The target is the HMA domain-containing protein from Micrococcales.

Target sequence: MSKTEIAITGMTCGHCEMSVTNEIATLEGVESVKVDHASGTAVVTSTGVTDEQFTEAVEEAGYQAVSFAKIDA

Starting binder, a minibinder of 90 residues: SLSAAEQRAIKRIRATQRMIRIIRRFEEQERRGELEQFPPGDIEADRQRLLRMAEANVREAEREYRRSLGKYPELYRDAQELKAAIAELQ

The predicted pose of the binder on its target:
Amino acid sequence: MSKTEIAITGMTCGHCEMSVTNEIATLEGVESVKVDHASGTAVVTSTGVTDEQFTEAVEEAGYQAVSFAKIDA
Amino acid sequence: SLSAAEQRAIKRIRATQRMIRIIRRFEEQERRGELEQFPPGDIEADRQRLLRMAEANVREAEREYRRSLGKYPELYRDAQELKAAIAELQ
């Protein structure tokens, strides 16, 4: 289990949060996703998901992943 | 082996294809009533953002083809197909 904070640019509204949540939740190994467009972040709990897979999911939602940070539990 | 210029052009084409897919997904979600909880102005602003980015990518692909004196005709053809798809979405 890993917690990753993803910094995302381009999100401006609640629809953006739904789109990012849906794409990230489709990735195999994702347990939970919380997206906040005001702070431009997504916090994802997962097992075995790479930063590249997160990048591709965020881009498929229509936004850009710009950095990744591991969060201590 | 692909040059750096070829790699950038391919990524641009793929990004544009993705933007078109997302816009079409918005249309399907709207038909299903899945977007009614959001202000319609927010949905339209996001749609227009993606359209502007897609148009800019096609314009850059056209500039690169001219700059390369026609070196990558398949990438140019791909860009022209995407240009037509963008026009259908407007």

All the structures here, and every effect on binding described, were computed by a structure prediction model; none was measured in a laboratory.

The first variant carried two edits in the binder's loop between helices 1 and 2: E to Q at position 34 and L to D at position 35. In the starting design, E34 sat at the edge of contact with the target's M18, and L35 lightly met H15 and M18. The pair was predicted to be severely damaging, so the starting design remained the working design. The model gave no clear placement for the new side chains. A likely reason is that D35 put a charge where an oily side chain had faced M18, though the share owed to Q34 is unknown.

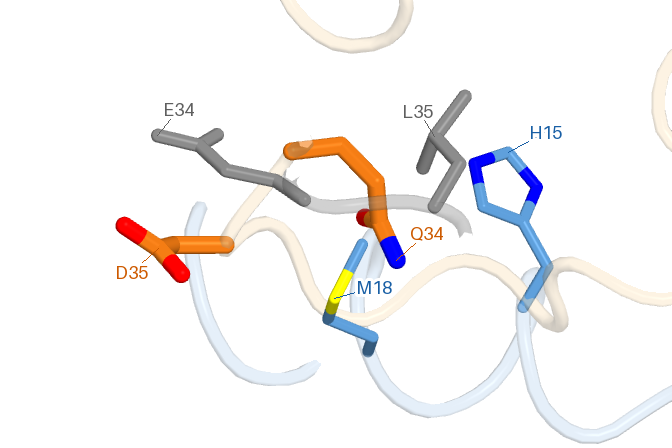
Close-up of E to Q at position 34 and L to D at position 35, laid onto the earlier design's pose, with target residues H15 and M18 in blue, the old side chains in gray and the new ones in orange. Dashes in these pictures mark polar contacts in a single prediction; some don't hold up in repeat predictions, and the text doesn't count them.

The next variant made one edit, F to S at position 26. F26 lay on helix 1 and packed against the target's H15. The change was predicted to be damaging, and the working design stayed as it was. No reliable new contact could be read for S26. Serine is small and polar, so it probably could not replace the broad aromatic surface that had covered H15.

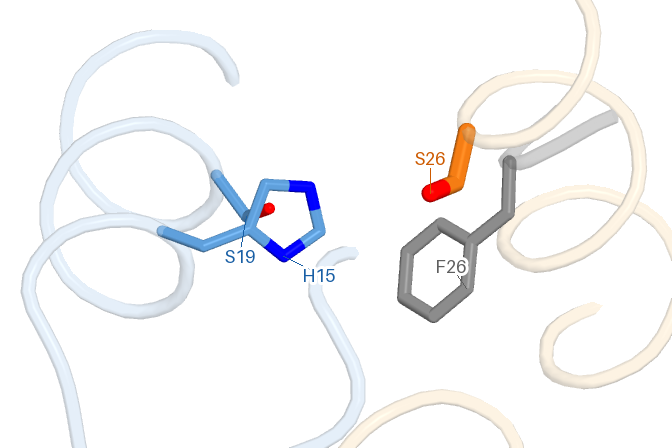
Close-up of F to S at position 26, with target residues H15 and S19.

Position 54, on helix 2, was edited from A to G. A54 had no steady contact with the target. Even so, the edit was predicted to be severely damaging and was not kept. The contacts do not explain this. Glycine makes helices more flexible, so the harm may have come through the binder's own fold.

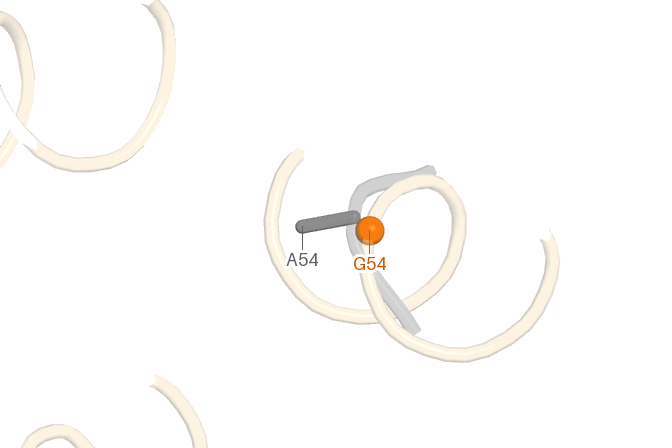
Close-up of A to G at position 54, laid onto the earlier design's pose, with no target residue close enough to be drawn.

Next came D to M at position 46, on helix 2, where the aspartate hydrogen-bonded to the target's Y63. This edit was predicted to be damaging, and the working design again stood. M46 had no dependable pose. Its oily side chain was probably a poor substitute for an acid that had been hydrogen-bonded to a tyrosine.

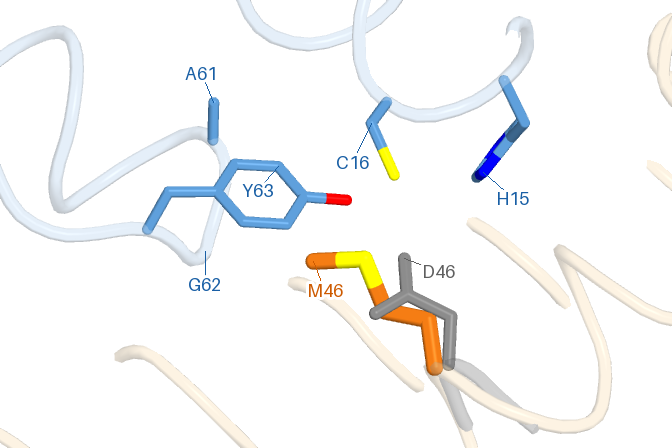
Close-up of D to M at position 46, laid onto the earlier design's pose, with target residues H15, C16, A61, G62 and Y63.

Another variant combined I to R at position 22 with F to N at position 38. I22, on helix 1, packed on the target's E60; F38, in the loop, packed on G14, H15 and M18. Together the edits were predicted to be severely damaging, and neither was carried forward. The model did not place the new residues with confidence. Both edits gave up oily surface, which probably mattered more than any attraction between R22 and the acidic E60, but the two effects cannot be separated.

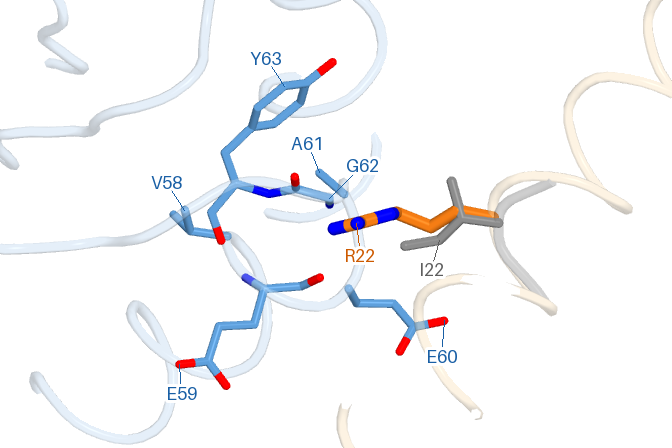
Close-up of I to R at position 22, laid onto the earlier design's pose, with target residues V58, E59, E60, A61, G62 and Y63.

Two arginines on helix 1 were then edited: R to E at position 21 and R to Y at position 25. R21 formed a salt bridge with the target's E60. R25 formed salt bridges with E23 and E60 and also hydrogen-bonded to the backbone of E60. The pair was predicted to be severely damaging, leaving the working design unchanged. No trustworthy new contacts emerged. The likely cause is charge: the variant lost two positive residues facing target glutamates and added a negative one.

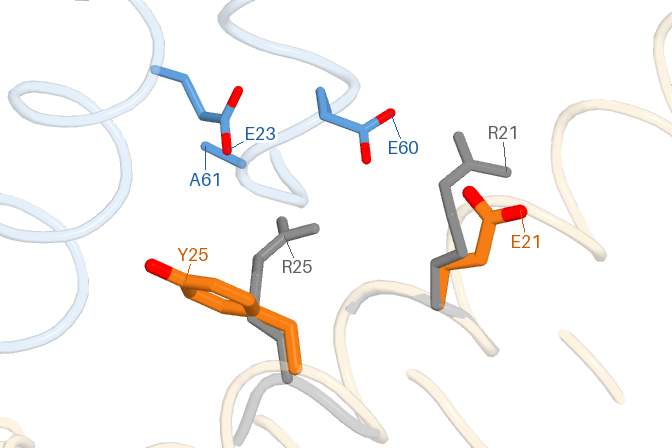
Close-up of R to E at position 21 and R to Y at position 25, laid onto the earlier design's pose, with target residues E23, E60 and A61.

The following variant paired Q to E at position 29, on helix 1, with G to A at position 41, on helix 2. Q29 had only glancing contact with the target's H15 and M18, and G41 had no steady contact. Together they were predicted to be advantageous, and both entered the working design. E29 now hydrogen-bonded to H15, while the unedited R18 gained a salt bridge with E56. An acid beside a histidine is a plausible source of the gain, but A41 was never tested apart from it.

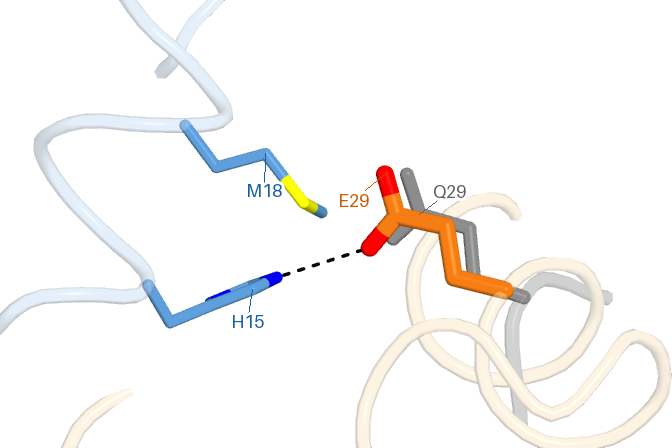
Close-up of Q to E at position 29, with target residues H15 and M18.

Three acidic edits came next: R to E at position 21, D to E at position 42 and D to E at position 46. R21 still paired with the target's E60, D42 packed on C13, and D46 hydrogen-bonded to Y63. The trio was predicted to be severely damaging and was set aside. None of the new side chains had a clear pose. E21 probably repelled E60, but this variant alone could not divide the blame.

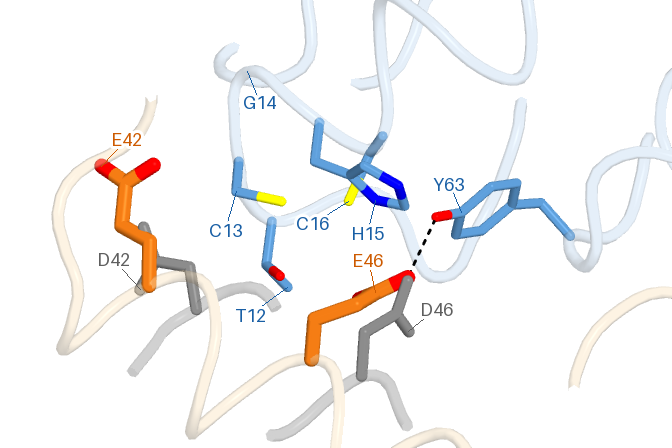
Close-up of D to E at position 42 and D to E at position 46, with target residues T12, C13, G14, H15, C16 and Y63.

Position 42 was then edited alone, from D to Q, starting again from the aspartate that packed on C13. The edit was predicted to be damaging, so D42 stayed. Yet Q42 packed on both C13 and H15 and hydrogen-bonded to the backbone of H15. D46 gained a hydrogen bond to H15 and R49 one to Y63, while E29 lost its bond to H15. The contact list does not account for the result; the loss of a negative charge near H15 may have contributed.

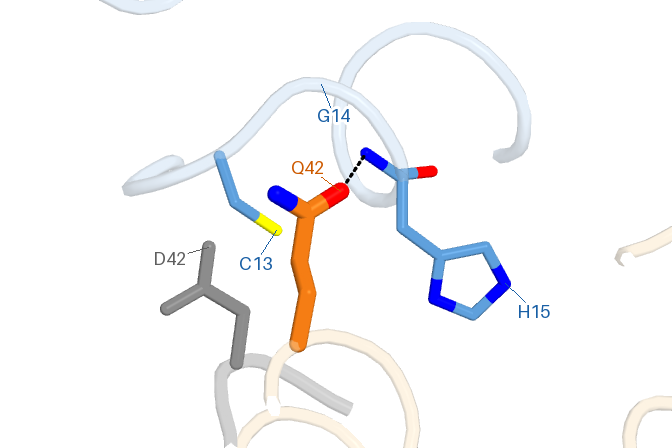
Close-up of D to Q at position 42, with target residues C13, G14 and H15.

A small edit followed in the loop, F to Y at position 38, where the phenylalanine packed on G14, H15 and M18. It was predicted to be severely damaging, and F38 was retained. The model found no clear pose for Y38. The two side chains differ by a single hydroxyl group, so this oily spot probably had little tolerance for added polarity.

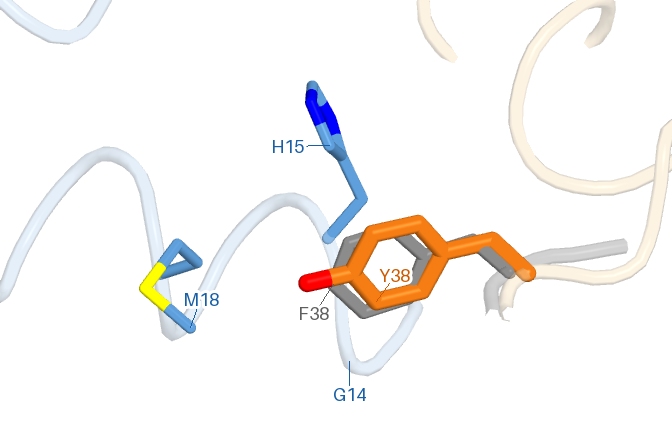
Close-up of F to Y at position 38, with target residues G14, H15 and M18.

Position 46 was next edited alone, from D to E, with the aspartate still hydrogen-bonded to Y63. The edit was predicted to be strongly advantageous, and E46 joined the working design. It kept the bond to Y63 and also packed on C13 and C16, probably because glutamate has the same charge on a longer side chain. Since the same edit had been part of the failed acidic trio, the trouble there probably lay with E21, E42 or both.

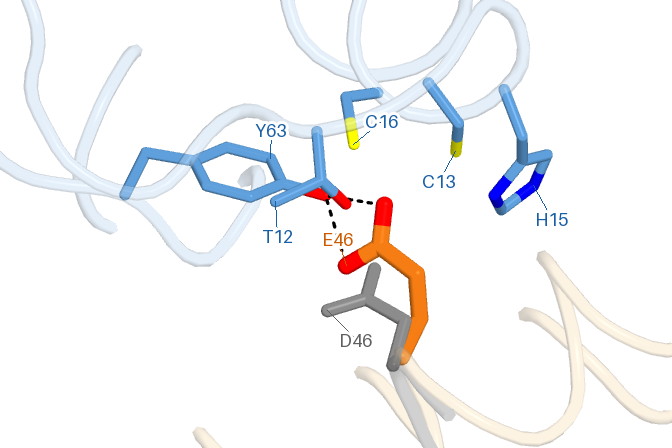
Close-up of D to E at position 46, with target residues T12, C13, H15, C16 and Y63.

Another variant combined F to M at position 38, E to D at position 46 and R to K at position 49. F38 packed on G14, H15 and M18; E46 packed on C13 and C16 and bonded to Y63; R49, on helix 2, packed on Y63 and hydrogen-bonded to the backbone of G62. The trio was predicted to be severely damaging, and the working design was unchanged. No new contacts could be trusted. Shortening E46 probably cost some of its reach, but the other two edits may have done as much harm.

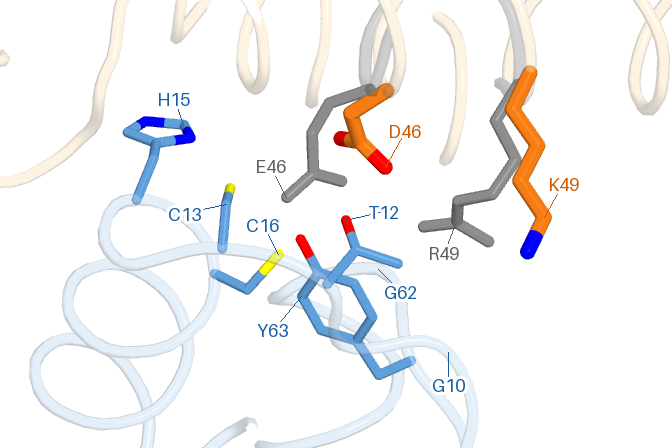
Close-up of E to D at position 46 and R to K at position 49, laid onto the earlier design's pose, with target residues G10, T12, C13, H15, C16, G62 and Y63.

On helix 1, Q was edited to R at position 17, a residue without steady target contact. The edit was predicted to be tolerated, with essentially no change, and was not carried forward. R17 also made no steady contact, which fits a position outside the interface.

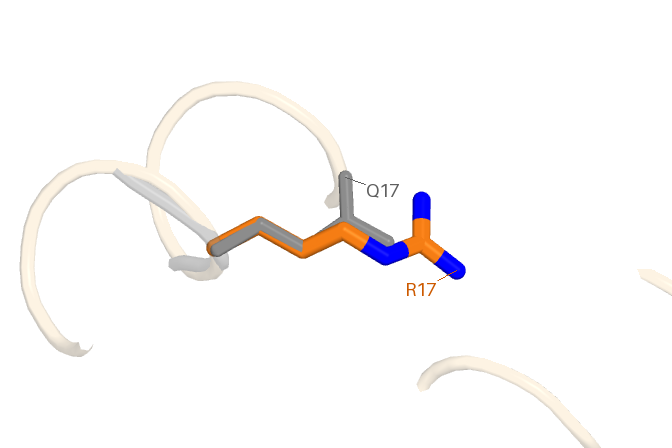
Close-up of Q to R at position 17, with no target residue close enough to be drawn.

Position 69, in a loop far from the target, was edited from L to G. L69 touched nothing on the target. The edit was predicted to be advantageous, and G69 entered the working design. It made no target contact either, so the contacts offer no explanation; glycine may simply have suited the loop better.

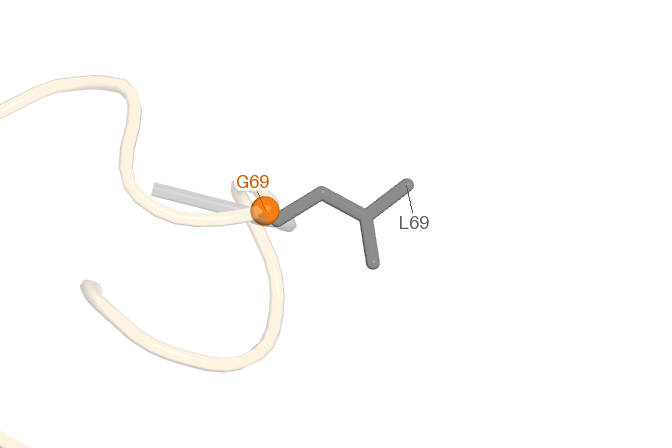
Close-up of L to G at position 69, with no target residue close enough to be drawn.

Position 46 was then edited from E to A. In the current working design, E46 packed on C13, H15 and C16, and hydrogen-bonded to H15, Y63 and the backbone of C16. The edit was predicted to be severely damaging, and E46 stayed. A46 had no confident placement. Alanine's short, uncharged side chain cannot make such hydrogen bonds, which probably explains much of the loss.

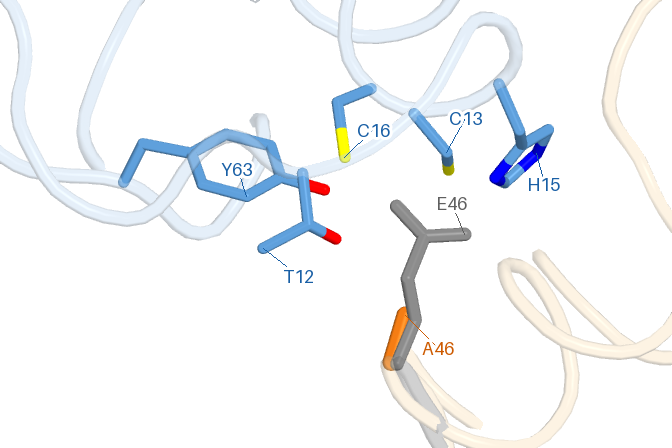
Close-up of E to A at position 46, laid onto the earlier design's pose, with target residues T12, C13, H15, C16 and Y63.

The same glutamate, with the same contacts, was also edited from E to R. This too was predicted to be severely damaging, and E46 was kept. Again no reliable contacts appeared. Arginine is long enough to reach the target but carries the opposite charge, so length alone was probably not enough here.

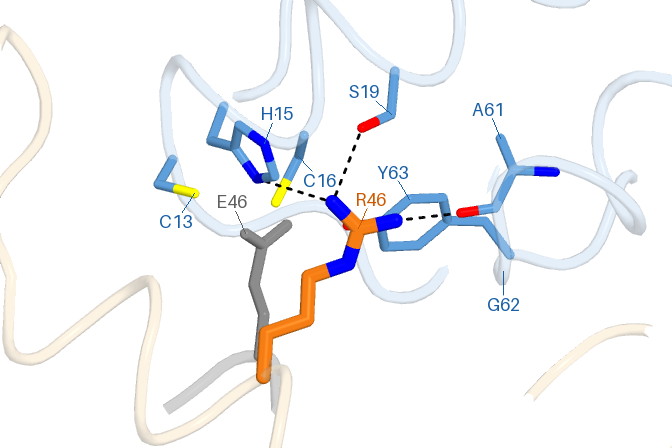
Close-up of E to R at position 46, with target residues C13, H15, C16, S19, A61, G62 and Y63.

Three edits away from the interface were then combined: E to R at position 27 on helix 1, A to G at position 54 on helix 2, and E to L at position 88 on helix 3. None of the old residues had steady target contact. The set was predicted to be advantageous, and all three edits were carried forward. The new residues touched nothing either, but contacts shifted elsewhere. I22 now packed on G62 and R49 hydrogen-bonded to Y63, while R25 lost its salt bridge with E60 and E46 lost its packing on C13 and its bond to H15. This mixture does not clearly explain the gain. G54 had been harmful alone in the starting design, so its effect probably depended on its surroundings.

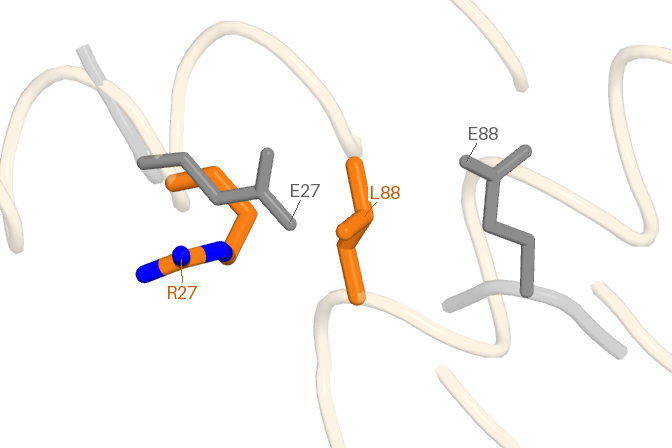
Close-up of E to R at position 27 and E to L at position 88, with no target residue close enough to be drawn.

The next variant joined R to K at position 14, F to H at position 26 and R to W at position 49. R14, on helix 1, formed a salt bridge with E56; F26 packed on H15; R49 packed on Y63 and hydrogen-bonded to it and to the backbone of G62. The set was predicted to be severely damaging, and the working design held. K14 lost steady contact, H26 only grazed H15, and W49 kept its packing on Y63 but neither hydrogen bond. E46 regained a bond to H15, evidently too little to compensate. Lost polar contacts probably contributed, though no single edit can be blamed.

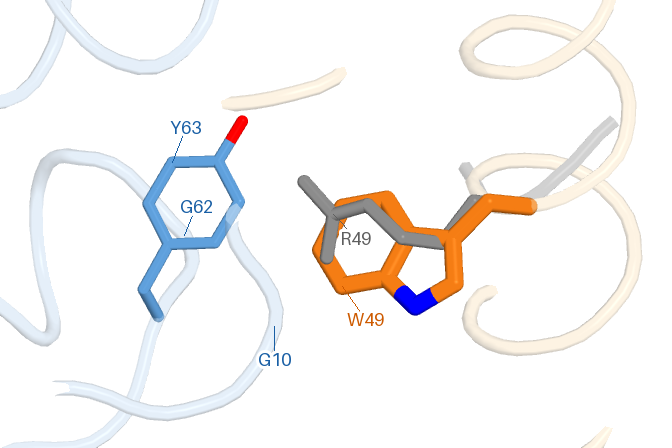
Close-up of R to W at position 49, with target residues G10, G62 and Y63.

One more variant combined R to Q at position 21, F to Y at position 26 and D to A at position 42. R21 paired with E60, F26 packed on H15, and D42 packed on C13. Together the edits were predicted to be severely damaging, and none was kept. The new side chains had no clear pose. Removing charge at two contact positions probably hurt, but Y26 may have contributed as well.

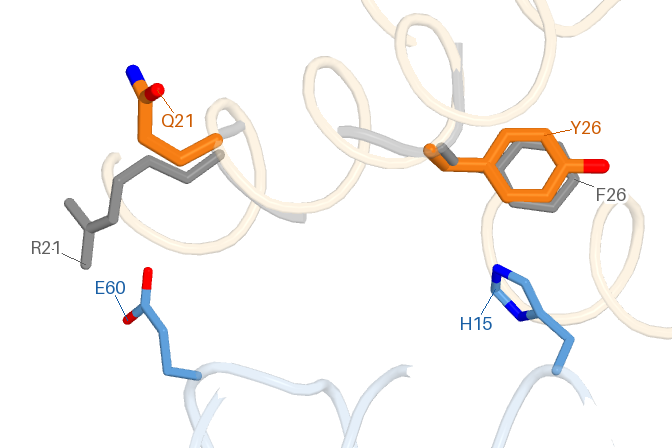
Close-up of R to Q at position 21 and F to Y at position 26, laid onto the earlier design's pose, with target residues H15 and E60.

The best design overall was therefore the working design that carried E29, A41, E46, G69, R27, G54 and L88. It was predicted to be a strong improvement on the starting design.

Final binder sequence: SLSAAEQRAIKRIRATQRMIRIIRRFREEERRGELEQFPPADIEAERQRLLRMGEANVREAEREYRRSGGKYPELYRDAQELKAAIALLQ

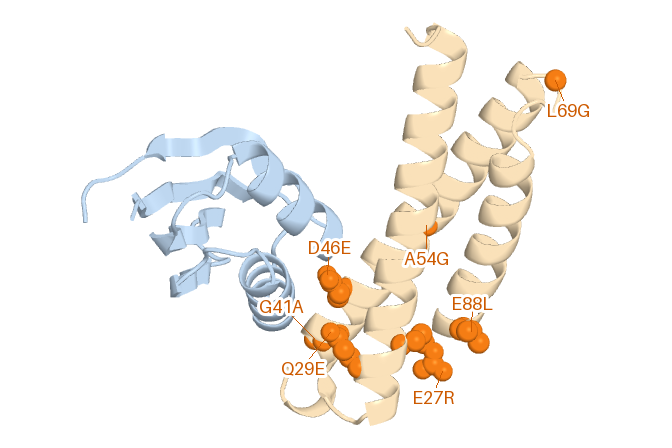
The whole final complex, with the target in pale blue, the binder in pale orange, and the side chains that differ from the start shown as orange spheres.

For this target, the predictions favor a binder with three kinds of surface. The first is a positive face on helix 1, where R14, R18, R21 and R25 meet the target's E23, E56, E59 and E60. Every variant that replaced R21 was predicted to do badly, though always alongside other edits, and R18 was never tested. Acids are best avoided on this face.

The second is an oily patch around H15. F26 and F38 should stay phenylalanine: serine at 26 and tyrosine at 38 were each predicted to be harmful alone. L35, I43 and, beside E60, I22 add nonpolar surface, though the evidence for L35 and I22 comes from paired edits and I43 was not varied.

The third is a set of polar contacts, mostly on helix 2. Position 46 is the clearest lesson: glutamate was favored over aspartate, while alanine and arginine failed in its place. Aspartate suits position 42, where glutamine did worse despite making more contacts. Arginine suits position 49, beside G62 and Y63, although its replacements were tested only in combination. E29 near H15 looks helpful, with the same caution.

Away from the interface, position 17 tolerated change and glycine at 69 helped, while glycine at 54 hurt in one setting and belonged to a favorable set in another. Such positions are worth testing again as a design changes, and a longer list of contacts should not be taken as proof of a better binder.